# A nanobody against the strand face of a DUF1987 protein

The binder covers a face of neighboring strands, and an adjoining loop, on a DUF1987 domain-containing protein from a Betaproteobacteria bacterium. The surface is rich in arginines and acidic residues, interspersed with serines, a histidine and a few hydrophobic side chains.

Target: MKDLFIDATERTPAVRFRAESCELSLEGESYPEDVAAFYGDVIPVLESWSESDAVRIHVLVRLIYINSSSMKALYRIFDILDNGRELGKTVSIRWCYLVDDDVMQELGEDFKDRFPDLDLFLEVVE

Starting nanobody: QVQLQESGGGLVQAGGSLRLSCAASGNIFSYGLDGWYRQAPGKEREFVAAIFGPDHTDYADSVKGRFTISRDNAKNTVYLQMNSLKPEDTAVYYCASNFSEYWGQGTQVTVSS

Predicted starting complex, target first:
Amino acid sequence: MKDLFIDATERTPAVRFRAESCELSLEGESYPEDVAAFYGDVIPVLESWSESDAVRIHVLVRLIYINSSSMKALYRIFDILDNGRELGKTVSIRWCYLVDDDVMQELGEDFKDRFPDLDLFLEVVE
Amino acid sequence: QVQLQESGGGLVQAGGSLRLSCAASGNIFSYGLDGWYRQAPGKEREFVAAIFGPDHTDYADSVKGRFTISRDNAKNTVYLQMNSLKPEDTAVYYCASNFSEYWGQGTQVTVSS
């Protein structure tokens, strides 16, 4: 596994993955011009984690906007995480949403319903 | 610049207790994943405990039930309460914050049998 650090832009989230500690964060907005190119750098890192001897991952999702094509990439990311959990790894996910952001709150609840075995914790933030 | 400083390490007999503190020079503990790691001589640094959200914690199996992580946001401080210490807990303990972006200098914990 290797580290991945992508700075945020107006259209893409900041992505941070620290291999030593197995910590992943996605923060900001996601509507890239080329979703496959952007998430094509992210997904292989998580596939490598899933195939490794790592026993845990801690994930932070703090998105304020996500378009439908990025949603598909996020579902793939969560599927990889759930496969890792099924193999016996500890997976903890914090889904942060702003107090007045009903859309992101409902989306977090949808992911929790779609992946009921993941330890997904929704947290309202200011 | 954010700085983390550990304190509270020392020499203790097996079965004893220590409380480690990690003070931050900035307000970084409110949103982050904050945690403790340790490194014994000749070994890689390993996960000990993390606080993940207001009431979510995770522990390495080797310390579960003996160690408790907590956070005091008013003091910008994260704590590790270590009970029932064993010689194998001997290590330099590091705190880390904001998804391990910031690391302290470490504090030595030595548990004698």
């Amino acid at each position: 596994m290797k580290d991945l650090f992508i700075d945020a832009t107006e259209r893409t989230p900041a992505v941070r993955f620290r291999a030593e500690s197995c910590e992943l964060s996605l923060e900001g907005e996601s509507y890239p011009e080329d979703v496959a190119a952007f998430y094509g750098d992210v997904i292989p890192v998580l596939e490598s984690w899933s195939e490794s001897d790592a026993v845990r991952i801690h994930v932070l999702v703090r998105l304020i906007y996500i378009n439908s094509s990025s949603m598909k990439a996020l579902y793939r990311i969560f599927d990889i995480l759930d496969n890792g959990r099924e193999l016996g790894k500890t997976v903890s996910i914090r889904w942060c949403y702003l107090v007045d952001d009903d859309v992101m709150q409902e989306l977090g609840e949808d992911f929790k319903d779609r992946f009921p075995d993941l330890d997904l914790f929704l947290e309202v933030v200011e | 610049q954010v700085q983390l400083q550990e304190s509270g390490g020392g020499l203790v007999q097996a079965g004893g207790s220590l409380r480690l503190s990690c003070a931050a020079s900035g307000n970084i503990f409110s949103y982050g994943l904050d945690g403790w790691y340790r490194q014994a001589p000749g070994k890689e640094r390993e996960f000990v405990a993390a606080i993940f959200g207001p009431d979510h914690t995770d522990y390495a199996d080797s310390v579960k039930g003996r160690f408790t992580i907590s956070r005091d946001n008013a003091k910008n401080t994260v704590y590790l309460q270590m009970n029932s210490l064993k010689p194998e807990d001997t290590a330099v303990y590091y705190c880390a914050s904001n998804f391990s972006e910031y690391w302290g200098q470490g504090t030595q914990v030595t548990v004698s049998s």

Every structure and every effect on binding described here comes from computation, not from experiment. Numbering is sequential along each chain, with no antibody scheme applied. Each round edits the binder and compares it with the current lead, initially the starting design.

## CDR3 and the CDR2 loop

Round 1. For the p.Ser100Asp variant, the predicted strength of binding shrinks sharply. In the lead, this CDR3 serine hydrogen-bonds to target Ser21 and Glu23, and its backbone also bonds to Glu23. The variant has no reliable pose, but placing a carboxylate where a hydroxyl meets a glutamate plausibly trades a hydrogen bond for repulsion.

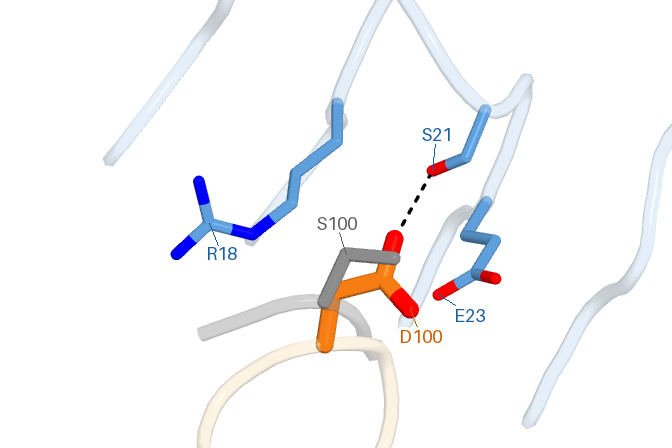
The p.Ser100Asp edit near target Arg18, Ser21 and Glu23, with the old side chain gray, the new one orange and target residues blue. These views use one predicted model apiece and draw its polar contacts as dashes; some don't hold up in repeat predictions, and the text doesn't count them.

Round 2. The computed binding call for p.Asp55Leu is a loss. Asp55, in CDR2, has no consistent contact with the target, and the leucine variant cannot be placed with confidence. The contacts do not explain this result, though the aspartate may help shape the loop.

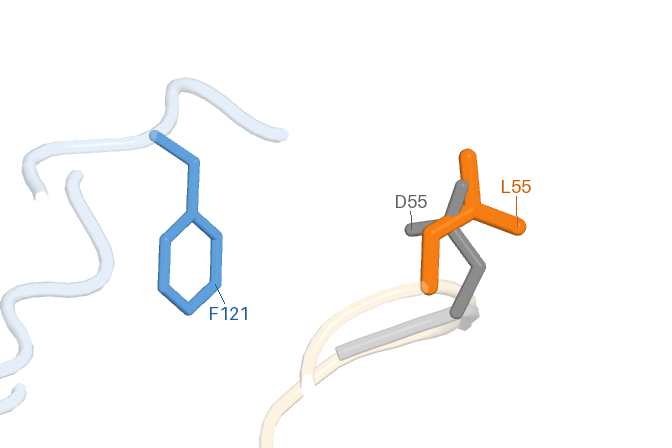
The p.Asp55Leu edit with target Phe121.

Round 3. The predicted effect of p.Phe52Tyr on binding is about neutral, so the lead is unchanged. In CDR2, Phe52 lies against target His58, Val59, Ser92, Ile93 and Arg94. Tyrosine keeps only the Ser92 packing, while adding hydrogen bonds to Ser92 and Asp119 and a backbone bond to Arg94. The polar gains may offset the lost packing.

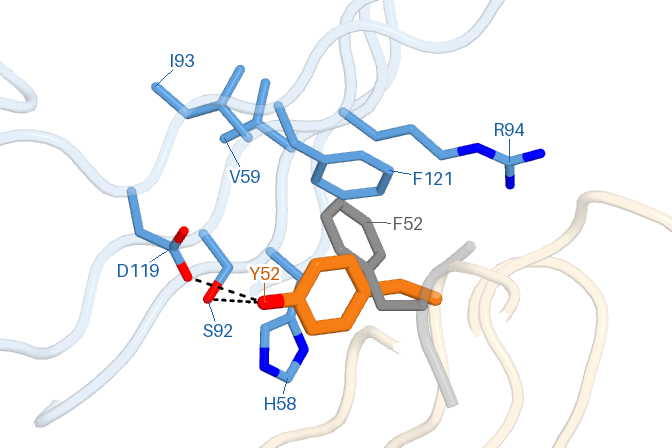
The p.Phe52Tyr edit among target His58, Ser92, Arg94 and Asp119.

Round 4. The p.His56Met variant is predicted to engage the target less strongly than the current lead. The binder's His56, also in CDR2, rests on target Phe121, and the methionine variant yields no dependable pose. A flexible chain may be a poor substitute for a flat, polar ring against this phenylalanine.

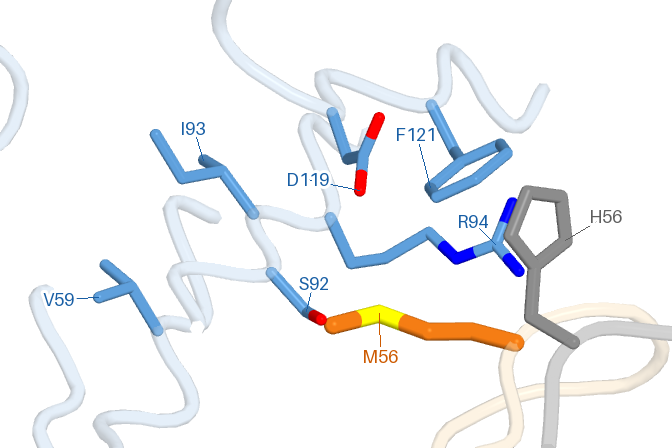
The p.His56Met edit near target Asp119 and Phe121.

## CDR1 and CDR2 across the strands

Round 5. With p.Tyr31Phe, the modelled binder grips the target about the same, and the edit is not kept. Tyr31 of CDR1 packs against target Arg62 and Val125, whereas phenylalanine packs against Leu60. Both make a backbone hydrogen bond to target Arg94, suggesting that the hydroxyl is dispensable.

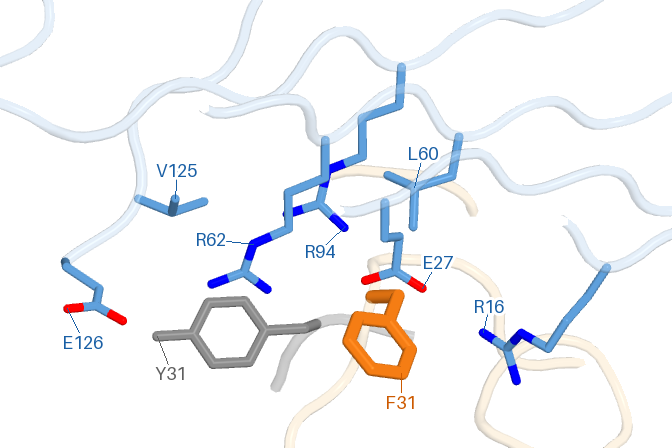
The p.Tyr31Phe edit with target Leu60, Arg62, Arg94 and Val125.

Round 6. The p.Phe52Trp + p.Pro54Gln form is expected to grip about as tightly as the lead, which stays in place. Tryptophan covers the same target residues as Phe52. Glutamine only grazes target Glu123, on which Pro54 rests, while binder His56 gains a hydrogen bond to target Asp119. The larger ring appears to fit, though opposing effects could be hidden within the pair.

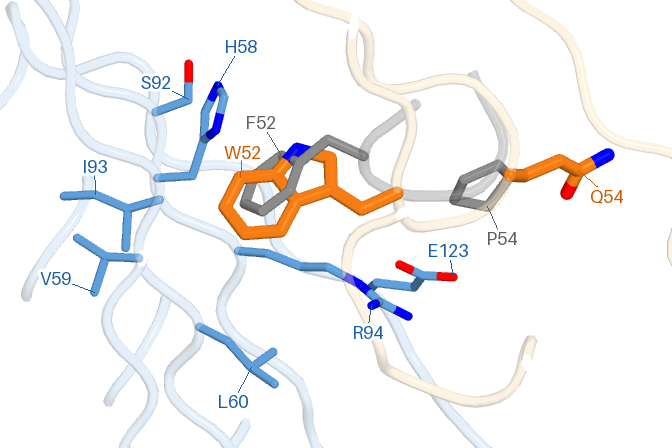
The p.Phe52Trp + p.Pro54Gln edits with target His58, Ser92, Arg94 and Glu123.

## The loops around target Glu23

Round 7. For the p.Gly32Ala + p.Ser100Leu variant, predicted binding weakens. Gly32 of CDR1 only brushes target Arg94 in the lead, and the variant has no trustworthy pose. Leucine cannot reproduce the serine's side-chain hydrogen bonds, a plausible cause, but the two edits cannot be separated.

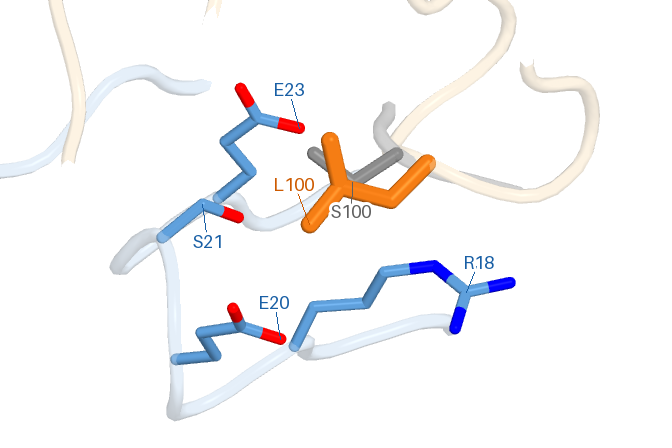
The p.Ser100Leu edit of this pair, near target Arg18, Glu20, Ser21 and Glu23.

Round 8. The computed call for p.Ser100Gln is a loss, again without a reliable pose. Glutamine is uncharged and can donate hydrogen bonds, so polarity alone seems insufficient. The spot beside target Ser21 and Glu23 probably suits serine's short reach.

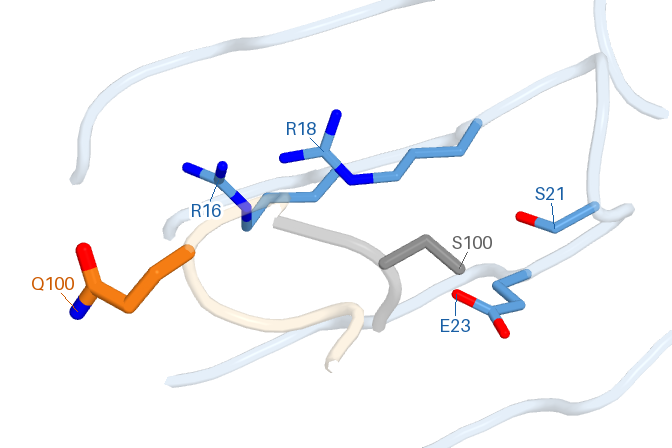
The p.Ser100Gln variant laid onto the earlier design's pose, near target Arg18, Ser21 and Glu23.

## CDR2 and CDR3 along the strand face

Round 9. The predicted effect of p.Phe52Leu + p.Asn98Asp is strongly favorable, and this variant becomes the current lead. Leu52 retains only the packing against target His58. In CDR3, Asn98 has no steady contact, while Asp98 lightly touches target Arg16, and binder Glu101 gains a salt bridge to target Arg18. Binder Tyr31 loses its packing with target Val125, and binder Leu33 its packing with target His58.

Extra negative charge near the two arginines may help, or the smaller leucine may let the binder settle differently. Neither edit is tested alone, so the credit belongs to the pair.

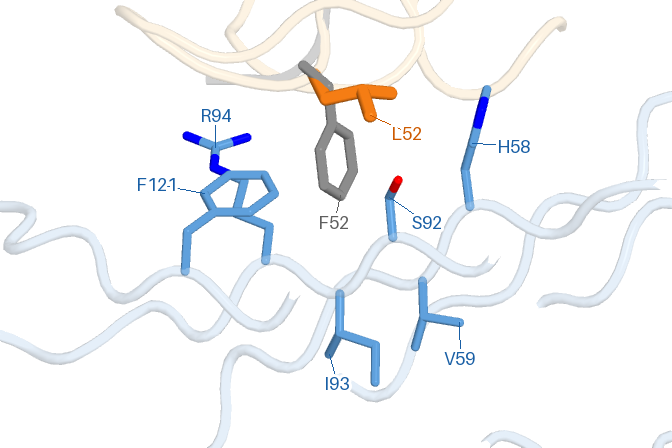
The p.Phe52Leu edit of this pair, with target His58, Val59, Ser92, Ile93 and Arg94.

Round 10. The p.His56Ile variant is predicted to engage the target far less strongly than the new lead. Binder His56 still rests on target Phe121 in that lead, while the isoleucine variant cannot be confidently placed. Together with methionine, this suggests that hydrophobicity cannot replace the histidine's ring shape or polarity.

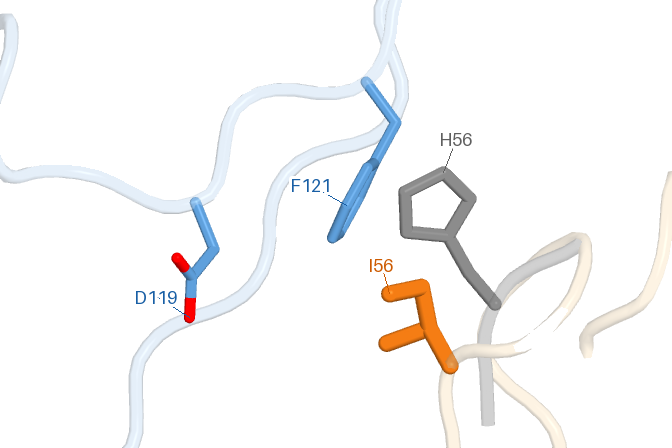
The p.His56Ile edit near target Asp119 and Phe121.

Round 11. With p.Pro54Leu + p.Ser100Glu, the modelled binder grips much worse. Leu54 keeps the proline's packing against target Glu123 and adds a backbone hydrogen bond to it. Glu100 gives up the serine's bond to target Glu23, lies against Arg18, Glu20 and Ser21, and forms a salt bridge with Arg18. That also brings it close to the like charge of Glu20. The lost bond and repulsion may outweigh the bridge, though removing the proline could contribute.

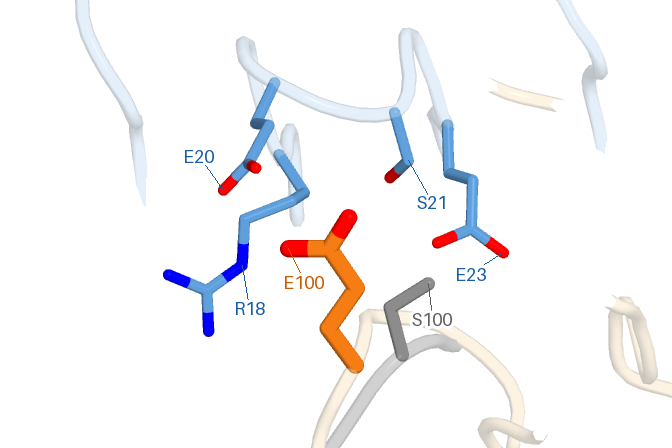
The p.Ser100Glu edit of this pair, with target Arg18, Glu20, Ser21 and Glu23.

Round 12. The p.Phe99Leu + p.Ser100Gly form is expected to grip far less tightly. In CDR3, Phe99 spreads over target Arg16, Glu23, Leu24 and Ser25. Leucine keeps the backbone bond to Arg18 but no longer reaches Leu24 or Ser25. Glycine loses the serine's hydrogen bond and only skims target Arg18 and Glu23. Binder Tyr37 gains a bond to Glu23, apparently too little to compensate for shrinking both side chains.

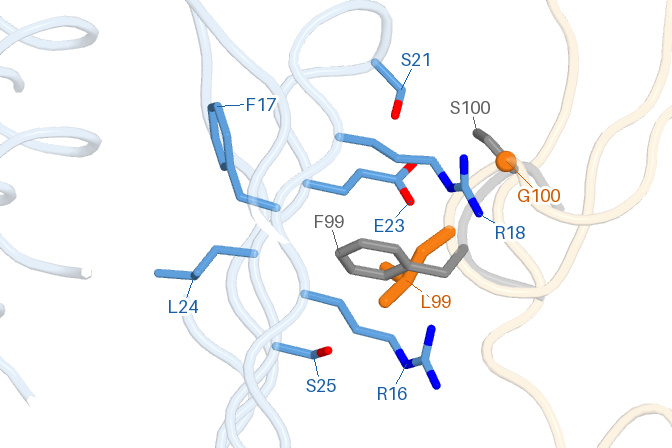
The p.Phe99Leu + p.Ser100Gly edits with target Arg16, Arg18, Glu23, Leu24 and Ser25.

Round 13. For the p.Asp58Ala variant, computed binding strength drops steeply. The binder's Asp58, in CDR2, forms a salt bridge with target Arg56 and both hydrogen-bonds to and packs against target His58. Alanine gives no dependable pose, and the missing carboxylate is the likely reason.

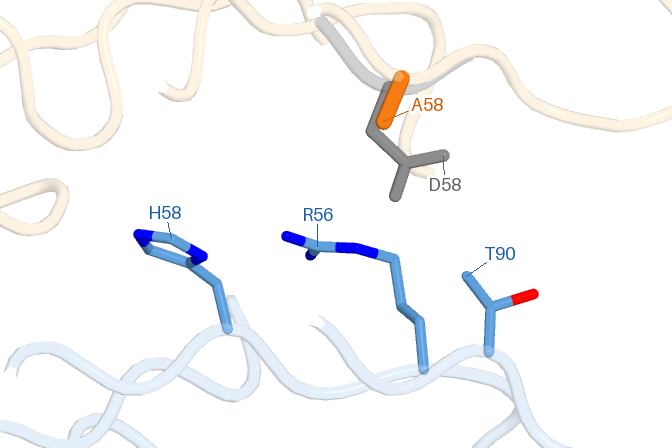
The p.Asp58Ala edit with target Arg56, His58 and Thr90.

## CDR1 and the CDR2 turn

Round 14. The predicted binding call for p.Leu33Gly is a gain, and the edit joins the lead. By now Leu33 of CDR1 makes only slight contact with target Glu23, as does the glycine replacing it. The contacts offer no explanation, but glycine may free the loop or remove hydrophobic bulk from a polar setting.

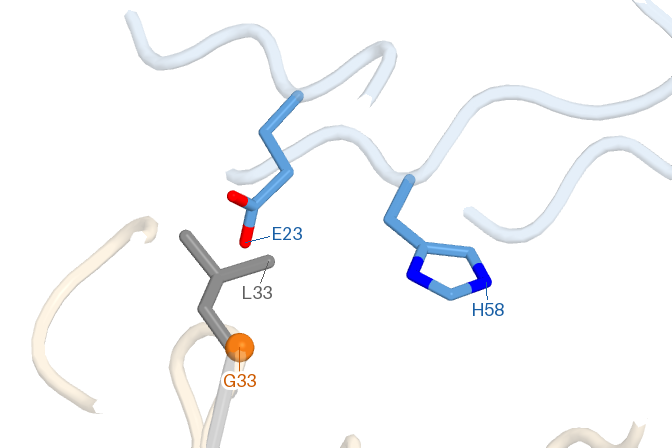
The p.Leu33Gly edit with target Glu23 and His58.

Round 15. The modelled effect of p.Gly53Leu on binding is strongly detrimental. Gly53 of CDR2 just brushes target Phe121 and Glu123, whereas leucine packs against both and against Arg94. Binder Phe99 gains contact with target Val59, but binder Pro54 loses its seat on Glu123. Despite the added packing, the bulk may displace the loop or strain a turn suited to glycine.

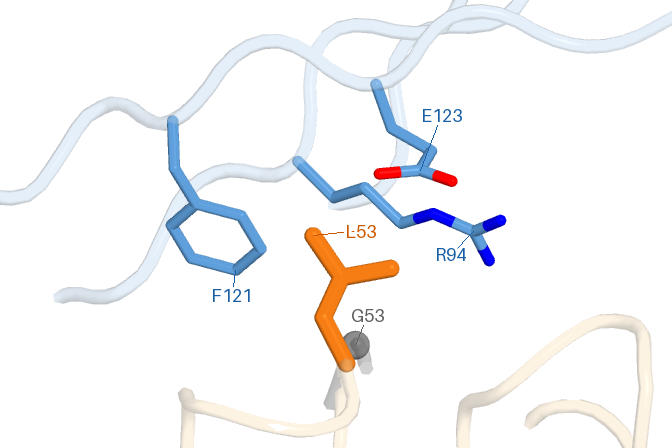
The p.Gly53Leu edit with target Arg94, Phe121 and Glu123.

Round 16. The p.Gly32Arg variant is predicted to engage the target more strongly than the current lead, and replaces it. Gly32 makes only glancing contact with target Glu23 and Arg94, while arginine reaches Glu27 and forms a salt bridge. That pairing seems to outweigh the nearby positive charge of target Arg62 and the loss of binder Phe99's packing with target Leu24.

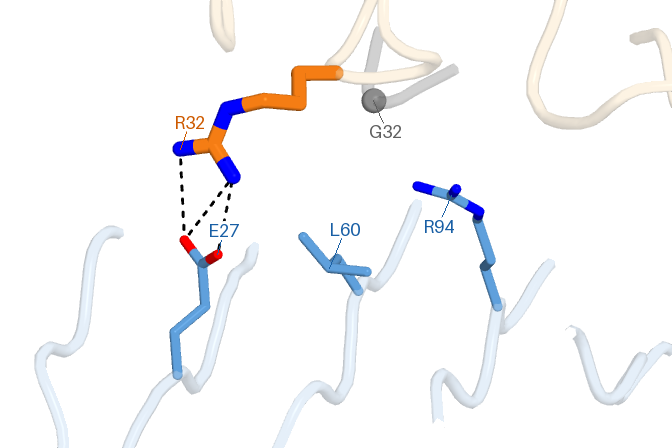
The p.Gly32Arg edit with target Glu27, Leu60 and Arg94.

## The whole interface

The best design carries p.Gly32Arg + p.Leu33Gly + p.Phe52Leu + p.Asn98Asp. It is predicted to bind far better than the starting nanobody, with a confidently modelled interface.

Final nanobody: QVQLQESGGGLVQAGGSLRLSCAASGNIFSYRGDGWYRQAPGKEREFVAAILGPDHTDYADSVKGRFTISRDNAKNTVYLQMNSLKPEDTAVYYCASDFSEYWGQGTQVTVSS

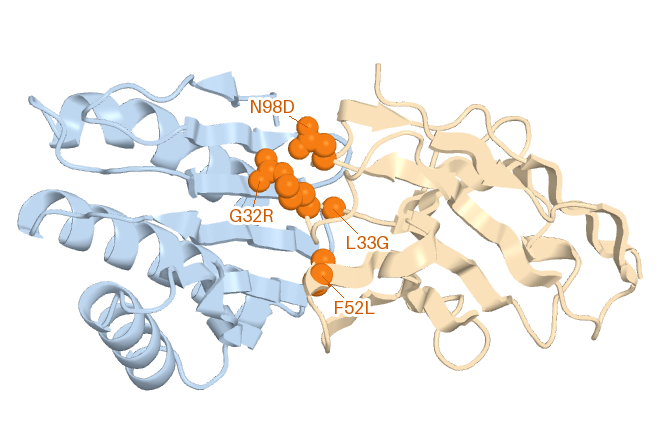
The final complex, with the target pale blue, the binder pale orange and side chains that differ from the start as orange spheres.

The predictions favor a binder that matches this face's charges locally. Binder Asp58 pairs with target Arg56 and His58, binder Arg32 with target Glu27, and binder Glu101 with target Arg18. The framework adds a bridge from Arg45 to target Glu20 and packs Phe47 against target Arg56 and His58, although edits never test these framework positions or Glu101.

In CDR3, the predictions favor serine at 100 for target Ser21 and Glu23, with Phe99 beside it covering target Glu23, Ser25 and Leu60. In CDR2, they favor histidine at 56 against target Phe121, glycine at 53 and aspartate at 55, with Leu52 supported only in combination with Asp98. In CDR1, glycine is preferred to leucine at 33, and either tyrosine or phenylalanine at 31 keeps the backbone bond to target Arg94.

The changes to avoid, on these predictions, are replacing binder Ser100, particularly with an acid, putting aliphatic side chains at 53, 55 or 56, and removing the carboxylate at 58.